# Mutating a minibinder against a DUF177 domain-containing protein

The target is a DUF177 domain-containing protein from an Acholeplasmataceae bacterium.

Target sequence: MKWSLQQLHKHNGKPFSFSGTFNFEKEIENISDILGISEVEVEGIGRNVFEDDFKFDLHIRATLTLEDARTLEPVLYPLDLEVSEVFSTNPDNADAYFVEKNTIDLRPLVWECILLEKPMRIVKEEVTDN

Starting minibinder: MKTPLEKIAELFARYLLTNVGVDSVEINYSDEEENGARIKSLYDKDKFEFTIYLNGLDMTIKAEIKDGRSPKNYLRLMIRIADKFAEWIEKQ

Predicted structure:
């Protein structure tokens, strides 16, 4: 799910649909409370909204295997995300994802959505009562 | 005895290592005109820095990209990471 801006402009402003999967097994190696991740299924629609700006509406589905904080047992955590994002070549557009090298690549965005959606687990080992 | 600043900085460093999956973290405390902790990190070959300031009950986390391929997108991610941590702290 990676396109040049030239490829995207061939749709002549019409919406286009796409689907595919990502493997993030290497990315979770550094995240200690994630024991596993399924293939990440992505379906979406892209369209040109202004000049070189493209809007992507994504449906992201995956299952994480997390460590339960209480029992330390594996727990399945399903992810079913709806994401809307604008990609822009304008560096001044603070609300958009910046387009690098005239290429839109959804892989970094999809990983960021998963990372930010994951439940936060930090063990506070040094909390001391009086 | 750890100060509140030291406690927060260590929690944030742990969060980056265990929940975000950064490659490394270095904490530096400044005794100069800045009343904060610098947290330098390496994420996928890009260097970024957070600065945590405590002012009473208020916490501010600034994010900067020191060296990177796409500073805007990494800065955007780093800000969202800092916001998620701040929300977590507030709920504890």
């Amino acid at each position: 799910m990676k396109w040049s801006l030239q490829q995207l402009h061939k749709h002549n402003g019409k919406p286009f649909s796409f689907s595919g999967t990502f493997n993030f097994e290497k990315e979770i190696e550094n995240i200690s409370d994630i024991l596993g991740i399924s293939e990440v299924e992505v379906e979406g629609i892209g369209r040109n909204v202004f000049e070189d700006d493209f809007k992507f509406d994504l449906h992201i589905r995956a299952t994480l295997t997390l460590e339960d904080a209480r029992t330390l047992e594996p727990v399945l955590y399903p992810l079913d995300l709806e994401v809307s994002e604008v990609f822009s070549t304008n560096p001044d557009n603070a609300d958009a994802y910046f387009v690098e090298k005239n290429t839109i690549d959804l892989r970094p965005l999809v990983w960021e959505c998963i990372l930010l959606e994951k439940p936060m687990r930090i063990v506070k080992e040094e909390v001391t009562d009086n | 005895m750890k100060t509140p600043l030291e406690k927060i900085a260590e929690l944030f460093a742990r969060y980056l290592l265990t929940n975000v999956g950064v490659d490394s973290v270095e904490i530096n405390y400044s005794d100069e005109e800045e009343n904060g902790a610098r947290i330098k990190s390496l994420y996928d070959k890009d260097k970024f820095e957070f600065t945590i300031y405590l002012n009473g009950l208020d916490m501010t986390i600034k994010a900067e990209i020191k060296d990177g391929r796409s500073p805007k997108n990494y800065l955007r991610l780093m800000i969202r990471i800092a916001d998620k941590f701040a929300e977590w702290i507030e709920k504890q």

All structures and outcomes described here are computed predictions, and none is an experimental measurement.

## L77V

L77V is predicted to weaken binding sharply. In the starting design, our first template, the binder's Leu77 extends from helix 2 to rest against the target's Glu112 and Leu116. The mutant cannot be placed on the target with confidence. Valine is shorter and less comfortable in a helix, so it probably loses reach and may unsettle the backbone.

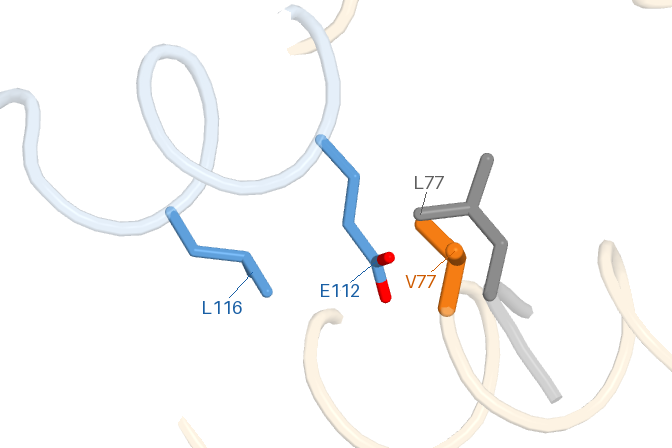
L77V beside target Glu112 and Leu116, with the old side chain gray, the new one orange and target residues blue. The close-ups each come from a single predicted structure, whose polar contacts are dashed; the text counts only contacts that most of the models share.

## R76V

With R76V, computed binding goes down. The binder's Arg76, also in helix 2, forms a salt bridge with the target's Glu85. The mutant's position is uncertain, but valine has neither the charge nor the length for that pairing, which likely explains the loss. The template keeps arginine.

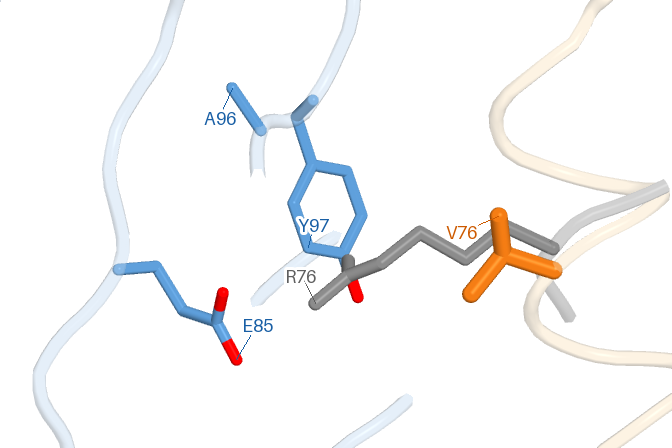
R76V near target Glu85, Ala96 and Tyr97.

## N19S

N19S is predicted to strengthen binding. In binder helix 1, Asn19 hydrogen-bonds to the target's Lys118 and the backbone of its Arg121, whereas Ser19 bonds to the target's Asp33. A hydroxyl is a good donor to a carboxylate, and the smaller side chain may let the helix settle closer. This mutant becomes the template.

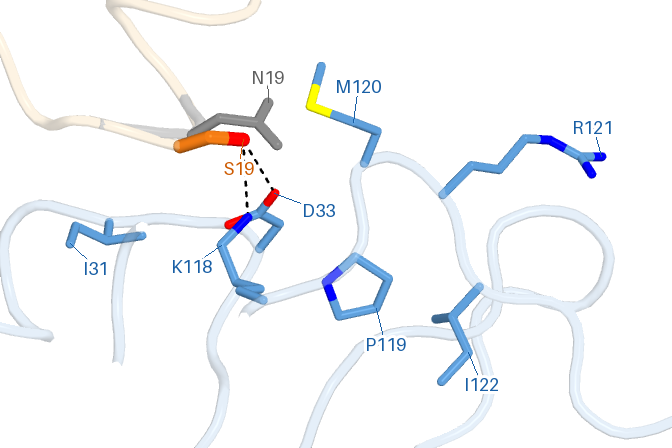
N19S among target Ile31, Asp33 and Lys118 through Ile122.

## K91S

Computed binding falls steeply with K91S, and the mutation is dropped. Lys91, near the end of binder helix 2, has no lasting contact with the target, yet the mutant has no reliable binding position. The contacts do not explain this result.

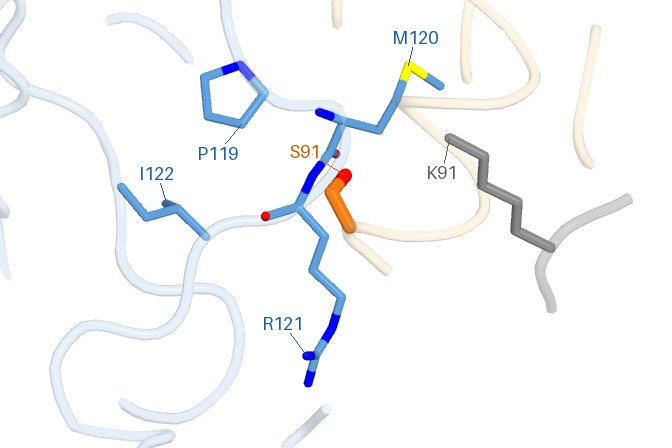
K91S overlaid on the template's pose, near target Pro119 through Ile122.

## R14K

R14K leaves computed binding about the same. In the starting design, Arg14 of binder helix 1 hydrogen-bonds to the backbone of the target's Val123, but in the current template it has no consistent partner. Lysine keeps the charge and finds no partner either, so Arg14 stays.

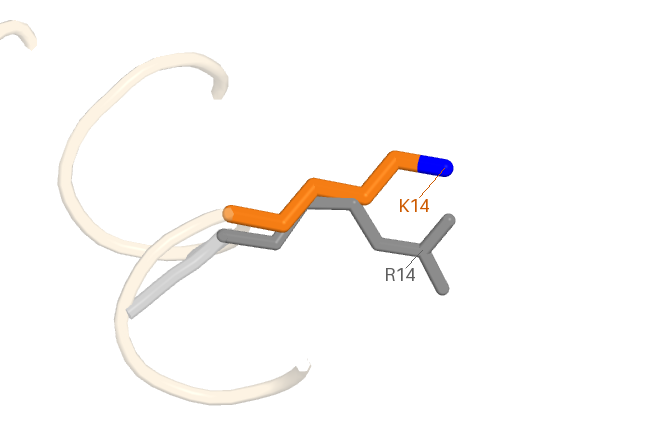
R14K, with no target residue close enough to draw.

## T18I

Computed binding goes up with T18I, giving a new template. Position 18 of binder helix 1 keeps its backbone-to-backbone hydrogen bond with the target's Ser32, and isoleucine adds contact with the target's Ile122. Replacing a hydroxyl with a larger hydrocarbon group plausibly suits this nonpolar neighbor.

Other contacts appear too. The binder's Leu11 meets the target's Val127, binder Arg14 forms a salt bridge with target Glu126, and the backbone of binder Ser19 bonds to target Lys118.

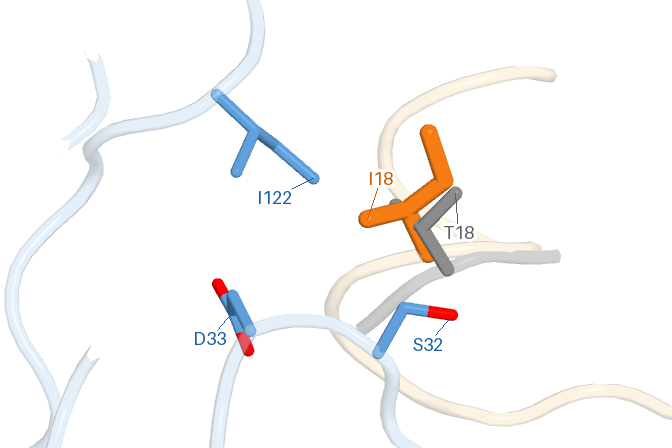
T18I beside target Ser32, Asp33 and Ile122.

## P4K/K72P/K91S

Together, P4K/K72P/K91S are predicted to weaken binding greatly, so the template stands. Pro4 sits in binder helix 1, and Lys72 and Lys91 in helix 2. None holds a steady target contact in this template, and the mutant's placement is unreliable. A proline at 72, directly after the binder's Pro71, could distort helix 2, but the three effects cannot be separated.

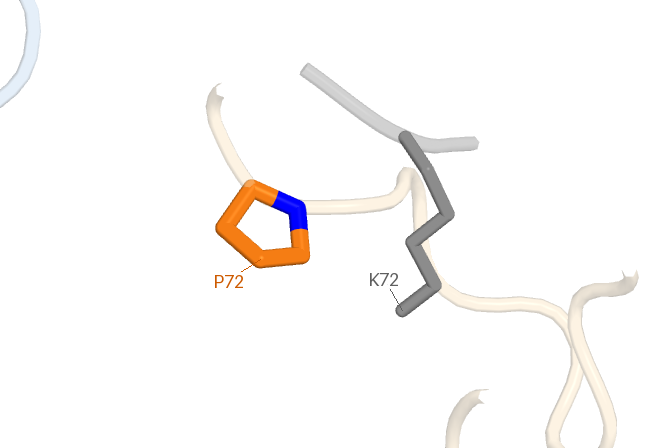
K72P overlaid on the template's pose, with no target residue close enough to draw.

## S19P

S19P brings a large drop in computed binding. The binder's Ser19 hydrogen-bonds to the target's Asp33 and, through its backbone, to the target's Lys118. With proline, no convincing complex emerges. Proline has no hydroxyl or backbone NH and tends to bend helices, so it probably disrupts both the bonding and the local shape. Serine is retained.

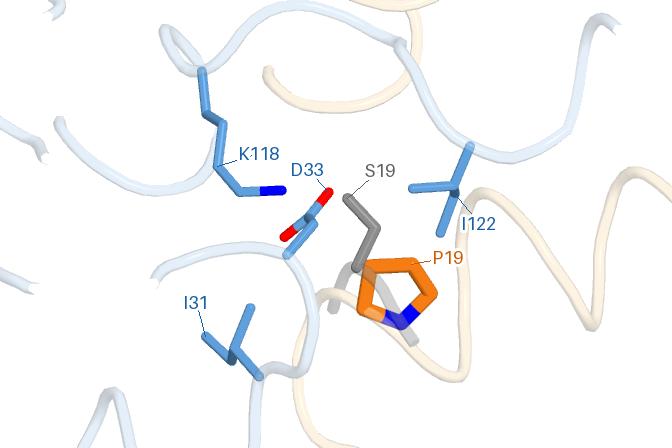
S19P overlaid on the template's pose, near target Ile31, Asp33, Lys118 and Ile122.

## I18T/F50L/P71N

The mutant I18T/F50L/P71N is predicted to weaken binding and is set aside. Back as threonine, binder position 18 keeps its backbone bond to the target's Ser32 but loses the target's Ile122. The binder's Leu11 and Trp88 also lose target Val127, and its Arg14 loses target Glu126.

Binder positions 50, in strand 3, and 71, in helix 2, make no stable target contact before or after. The reversal at 18 fits the earlier gain from T18I, although the other mutations may contribute.

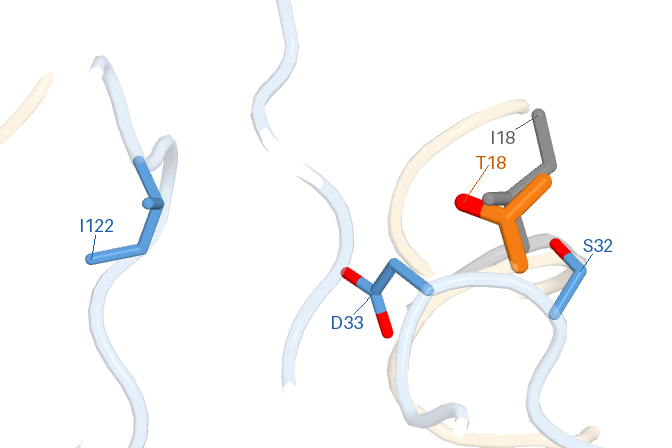
I18T beside target Ser32, Asp33 and Ile122.

## K91S

On the template that now carries Ile18, K91S makes little difference to computed binding and is not kept. Neither side chain at binder position 91 engages the target consistently. The binder's Leu11 and Trp88 lose target Val127, and its Arg14 loses target Glu126, suggesting that these contacts are dispensable.

The same mutation was very costly before T18I, so its predicted effect may depend on the background. It is also unlikely to explain the P4K/K72P/K91S result by itself.

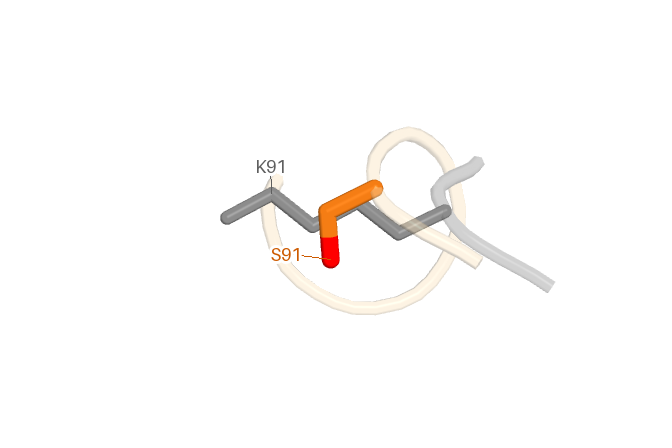
K91S, with no target residue close enough to draw.

## E34K

Computed binding holds roughly steady with E34K. The mutation reverses a charge in a binder loop, where neither residue has a regular target partner. The binder's Trp88 loses target Val127 at no evident cost, and the template is unchanged.

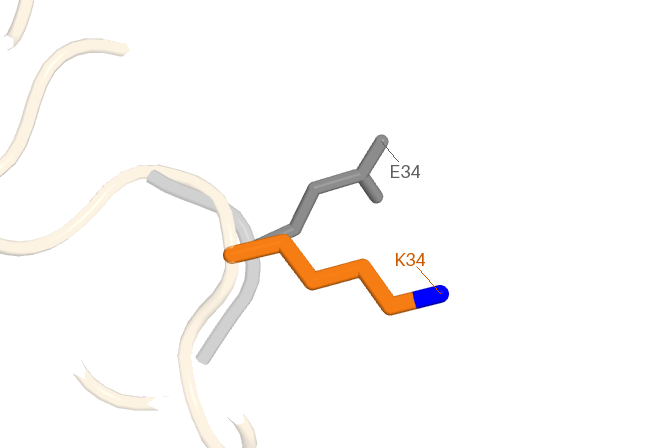
E34K, with no target residue close enough to draw.

## L17M/V20L/S70R

L17M/V20L/S70R sends computed binding far down. In binder helix 1, Leu17 only grazes the target's Asn30, and Val20 lightly brushes the target's Ile31 and Leu115. Ser70, in a binder loop, hydrogen-bonds to the target's Glu100.

The mutant has no dependable pose and is discarded. All three replacements are longer, so crowding is possible, even though arginine could in principle pair with glutamate. No single mutation can be blamed.

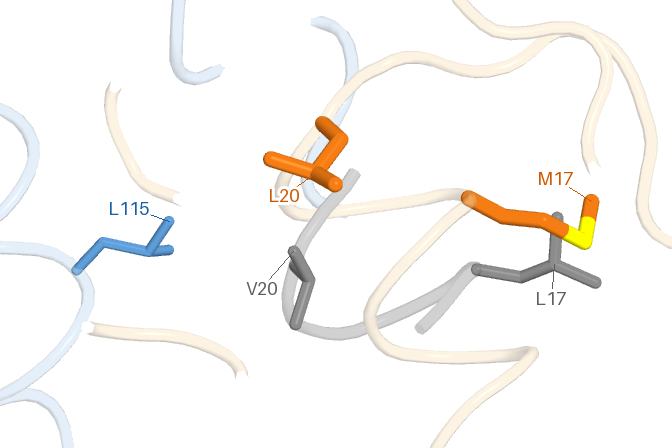
V20L and L17M overlaid on the template's pose, near target Leu115.

## S70D/N73F/L77Y

S70D/N73F/L77Y is predicted to weaken binding severely and is not carried forward. In the template, the binder's Ser70 bonds to target Glu100. Along binder helix 2, Asn73 lies against target Tyr97 and Phe98 and bonds to the Phe98 backbone, while Leu77 meets target Glu112 and Leu116.

The mutant's arrangement is uncertain, and each change has a possible cost. Aspartate could repel the target's Glu100, phenylalanine cannot make asparagine's side-chain hydrogen bond, and tyrosine may be too bulky for leucine's place.

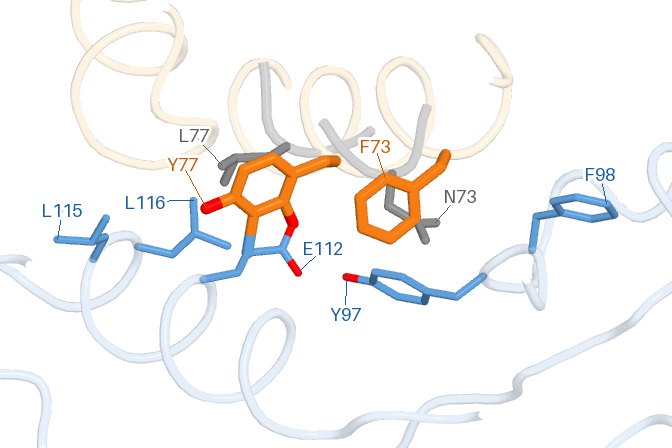
N73F and L77Y near target Tyr97, Phe98, Glu112, Leu115 and Leu116.

## K7S

With K7S, computed binding is essentially unchanged, so the template stays. Lys7 of binder helix 1 just reaches the target's Asn130, and serine gives up that marginal contact. A salt bridge from binder Arg80 to target Glu85 also disappears, as does the contact of binder Trp88 with target Val127. None appears essential.

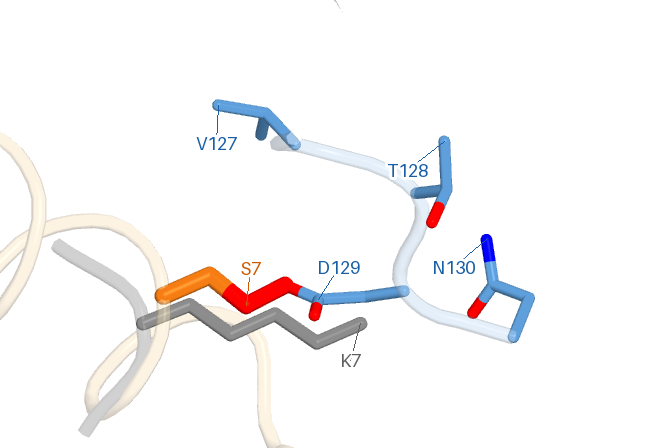
K7S near target Val127, Thr128, Asp129 and Asn130.

## E34K/K62E/Y74K

E34K/K62E/Y74K is predicted to strengthen binding, and all three mutations enter the template. They lie in a binder loop, strand 4 and helix 2, respectively, and none contacts the target steadily before or after. Salt bridges are actually lost, from binder Arg14 to target Glu126 and from binder Arg80 to target Glu85.

The contacts therefore do not explain the gain, which might reflect the binder's fold or charge distribution. E34K alone had little effect, pointing to the other mutations or to the combination.

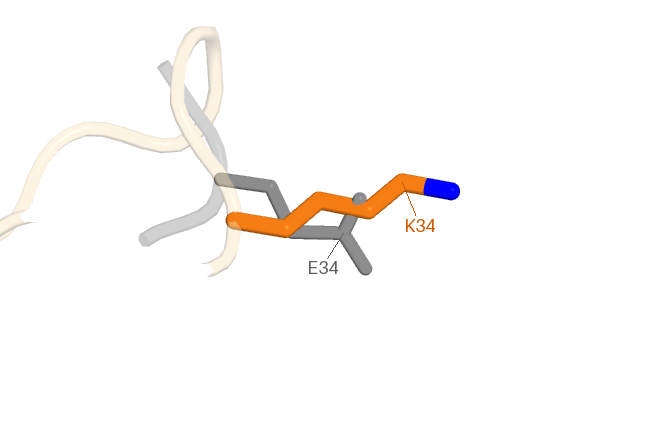
E34K, with no target residue close enough to draw.

## K84E

Computed binding goes down with K84E. Lys84 of binder helix 2 hydrogen-bonds to the backbone of the target's Leu116 and Lys118 and lies against its Met120. Glutamate keeps only a faint touch on target Leu116 and Met120.

Lysine can donate hydrogen bonds to backbone carbonyls and a carboxylate cannot, which probably accounts for the decline. A new salt bridge from binder Arg80 to target Glu112 does not make up for it, and Lys84 stays.

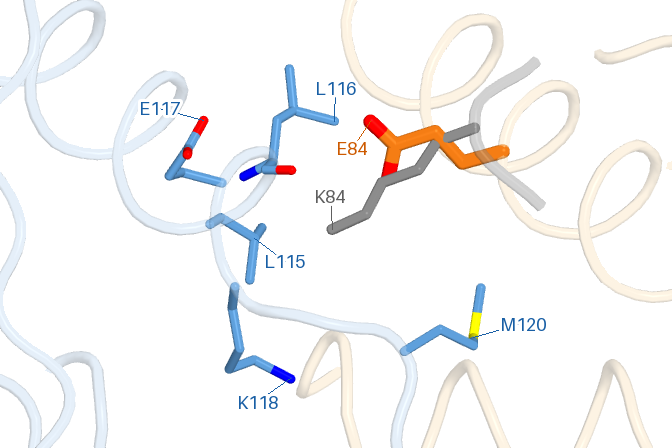
K84E beside target Leu115, Leu116, Glu117, Lys118 and Met120.

## L11K/S19E/Q92L

A large fall in computed binding follows L11K/S19E/Q92L, leaving the template in place. The binder's Leu11, in helix 1, and its terminal Gln92 make only glancing contacts, with target Ile122 and Lys124 respectively. Binder Ser19 holds its hydrogen bonds to target Asp33 and Lys118.

No trustworthy pose is found for the mutant. Glutamate at 19 would bring a larger, negative side chain toward the target's Asp33, making it a plausible cause, but it is not tested alone.

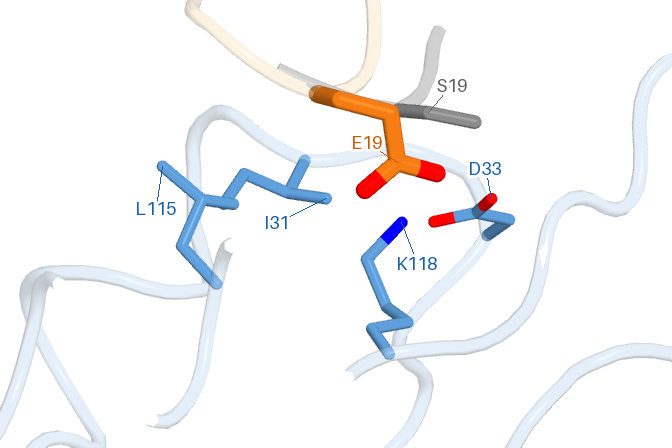
S19E overlaid on the template's pose, near target Ile31, Asp33, Leu115 and Lys118.

## M1G

M1G has no appreciable effect on computed binding and is not adopted. Neither methionine nor glycine at the binder's N-terminus makes a persistent target contact, so there is little to gain or lose.

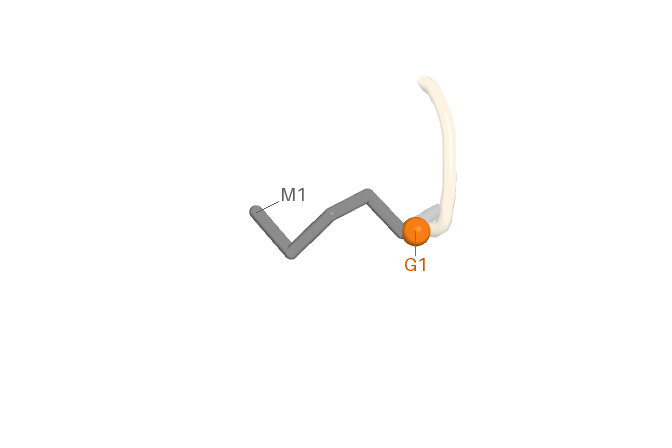
M1G, with no target residue close enough to draw.

## The final design

The best design carries T18I/N19S/E34K/K62E/Y74K. It is predicted to bind far more strongly than the starting design, and its interface is modelled with confidence.

Final minibinder: MKTPLEKIAELFARYLLISVGVDSVEINYSDEEKNGARIKSLYDKDKFEFTIYLNGLDMTIEAEIKDGRSPKNKLRLMIRIADKFAEWIEKQ

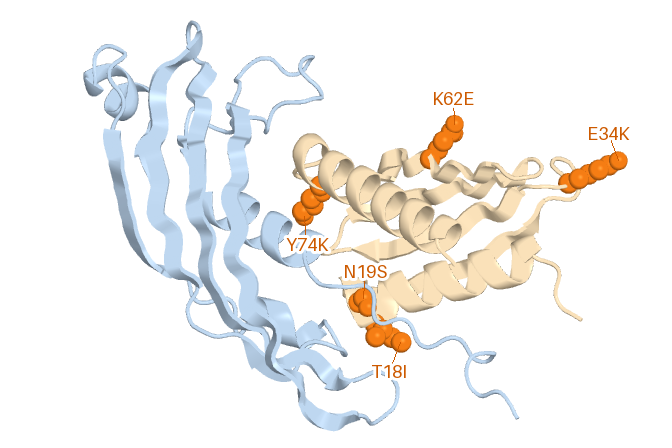
The final complex, with the target pale blue, the binder pale orange and side chains that differ from the start as orange spheres.

## What this target wants from a binder

On binder helix 1, the predictions favor a small hydrogen-bond donor at 19, with serine reaching the target's Asp33, and isoleucine over threonine at 18. Ile18 bonds through its backbone to target Ser32, although in the final model it leans on target Asp33 instead of Ile122. The binder's Tyr15, Phe85 and Trp88 cover the nonpolar patch around target Met120 and Ile122 with aromatic rings, though they are never varied.

On binder helix 2, the predictions favor arginine at 76 for target Glu85, leucine at 77 against target Glu112 and Leu116, and lysine at 84 for the backbone of target Leu116 and Lys118. The binder's Lys72 and Asn73 meet the target loop bearing Pro91, Tyr97 and Phe98, and its Arg80 rests on target Leu116.

The predictions argue against valine at binder positions 76 and 77, proline at 19 and glutamate at 84. Combinations that add bulk at the interface or put acids near the target's Asp33 or Glu100 also fare poorly, though their individual mutations remain unresolved. Contacts with the target's tail from Glu126 onward can be lost at little predicted cost, so they deserve less attention than the central contacts of the two helices.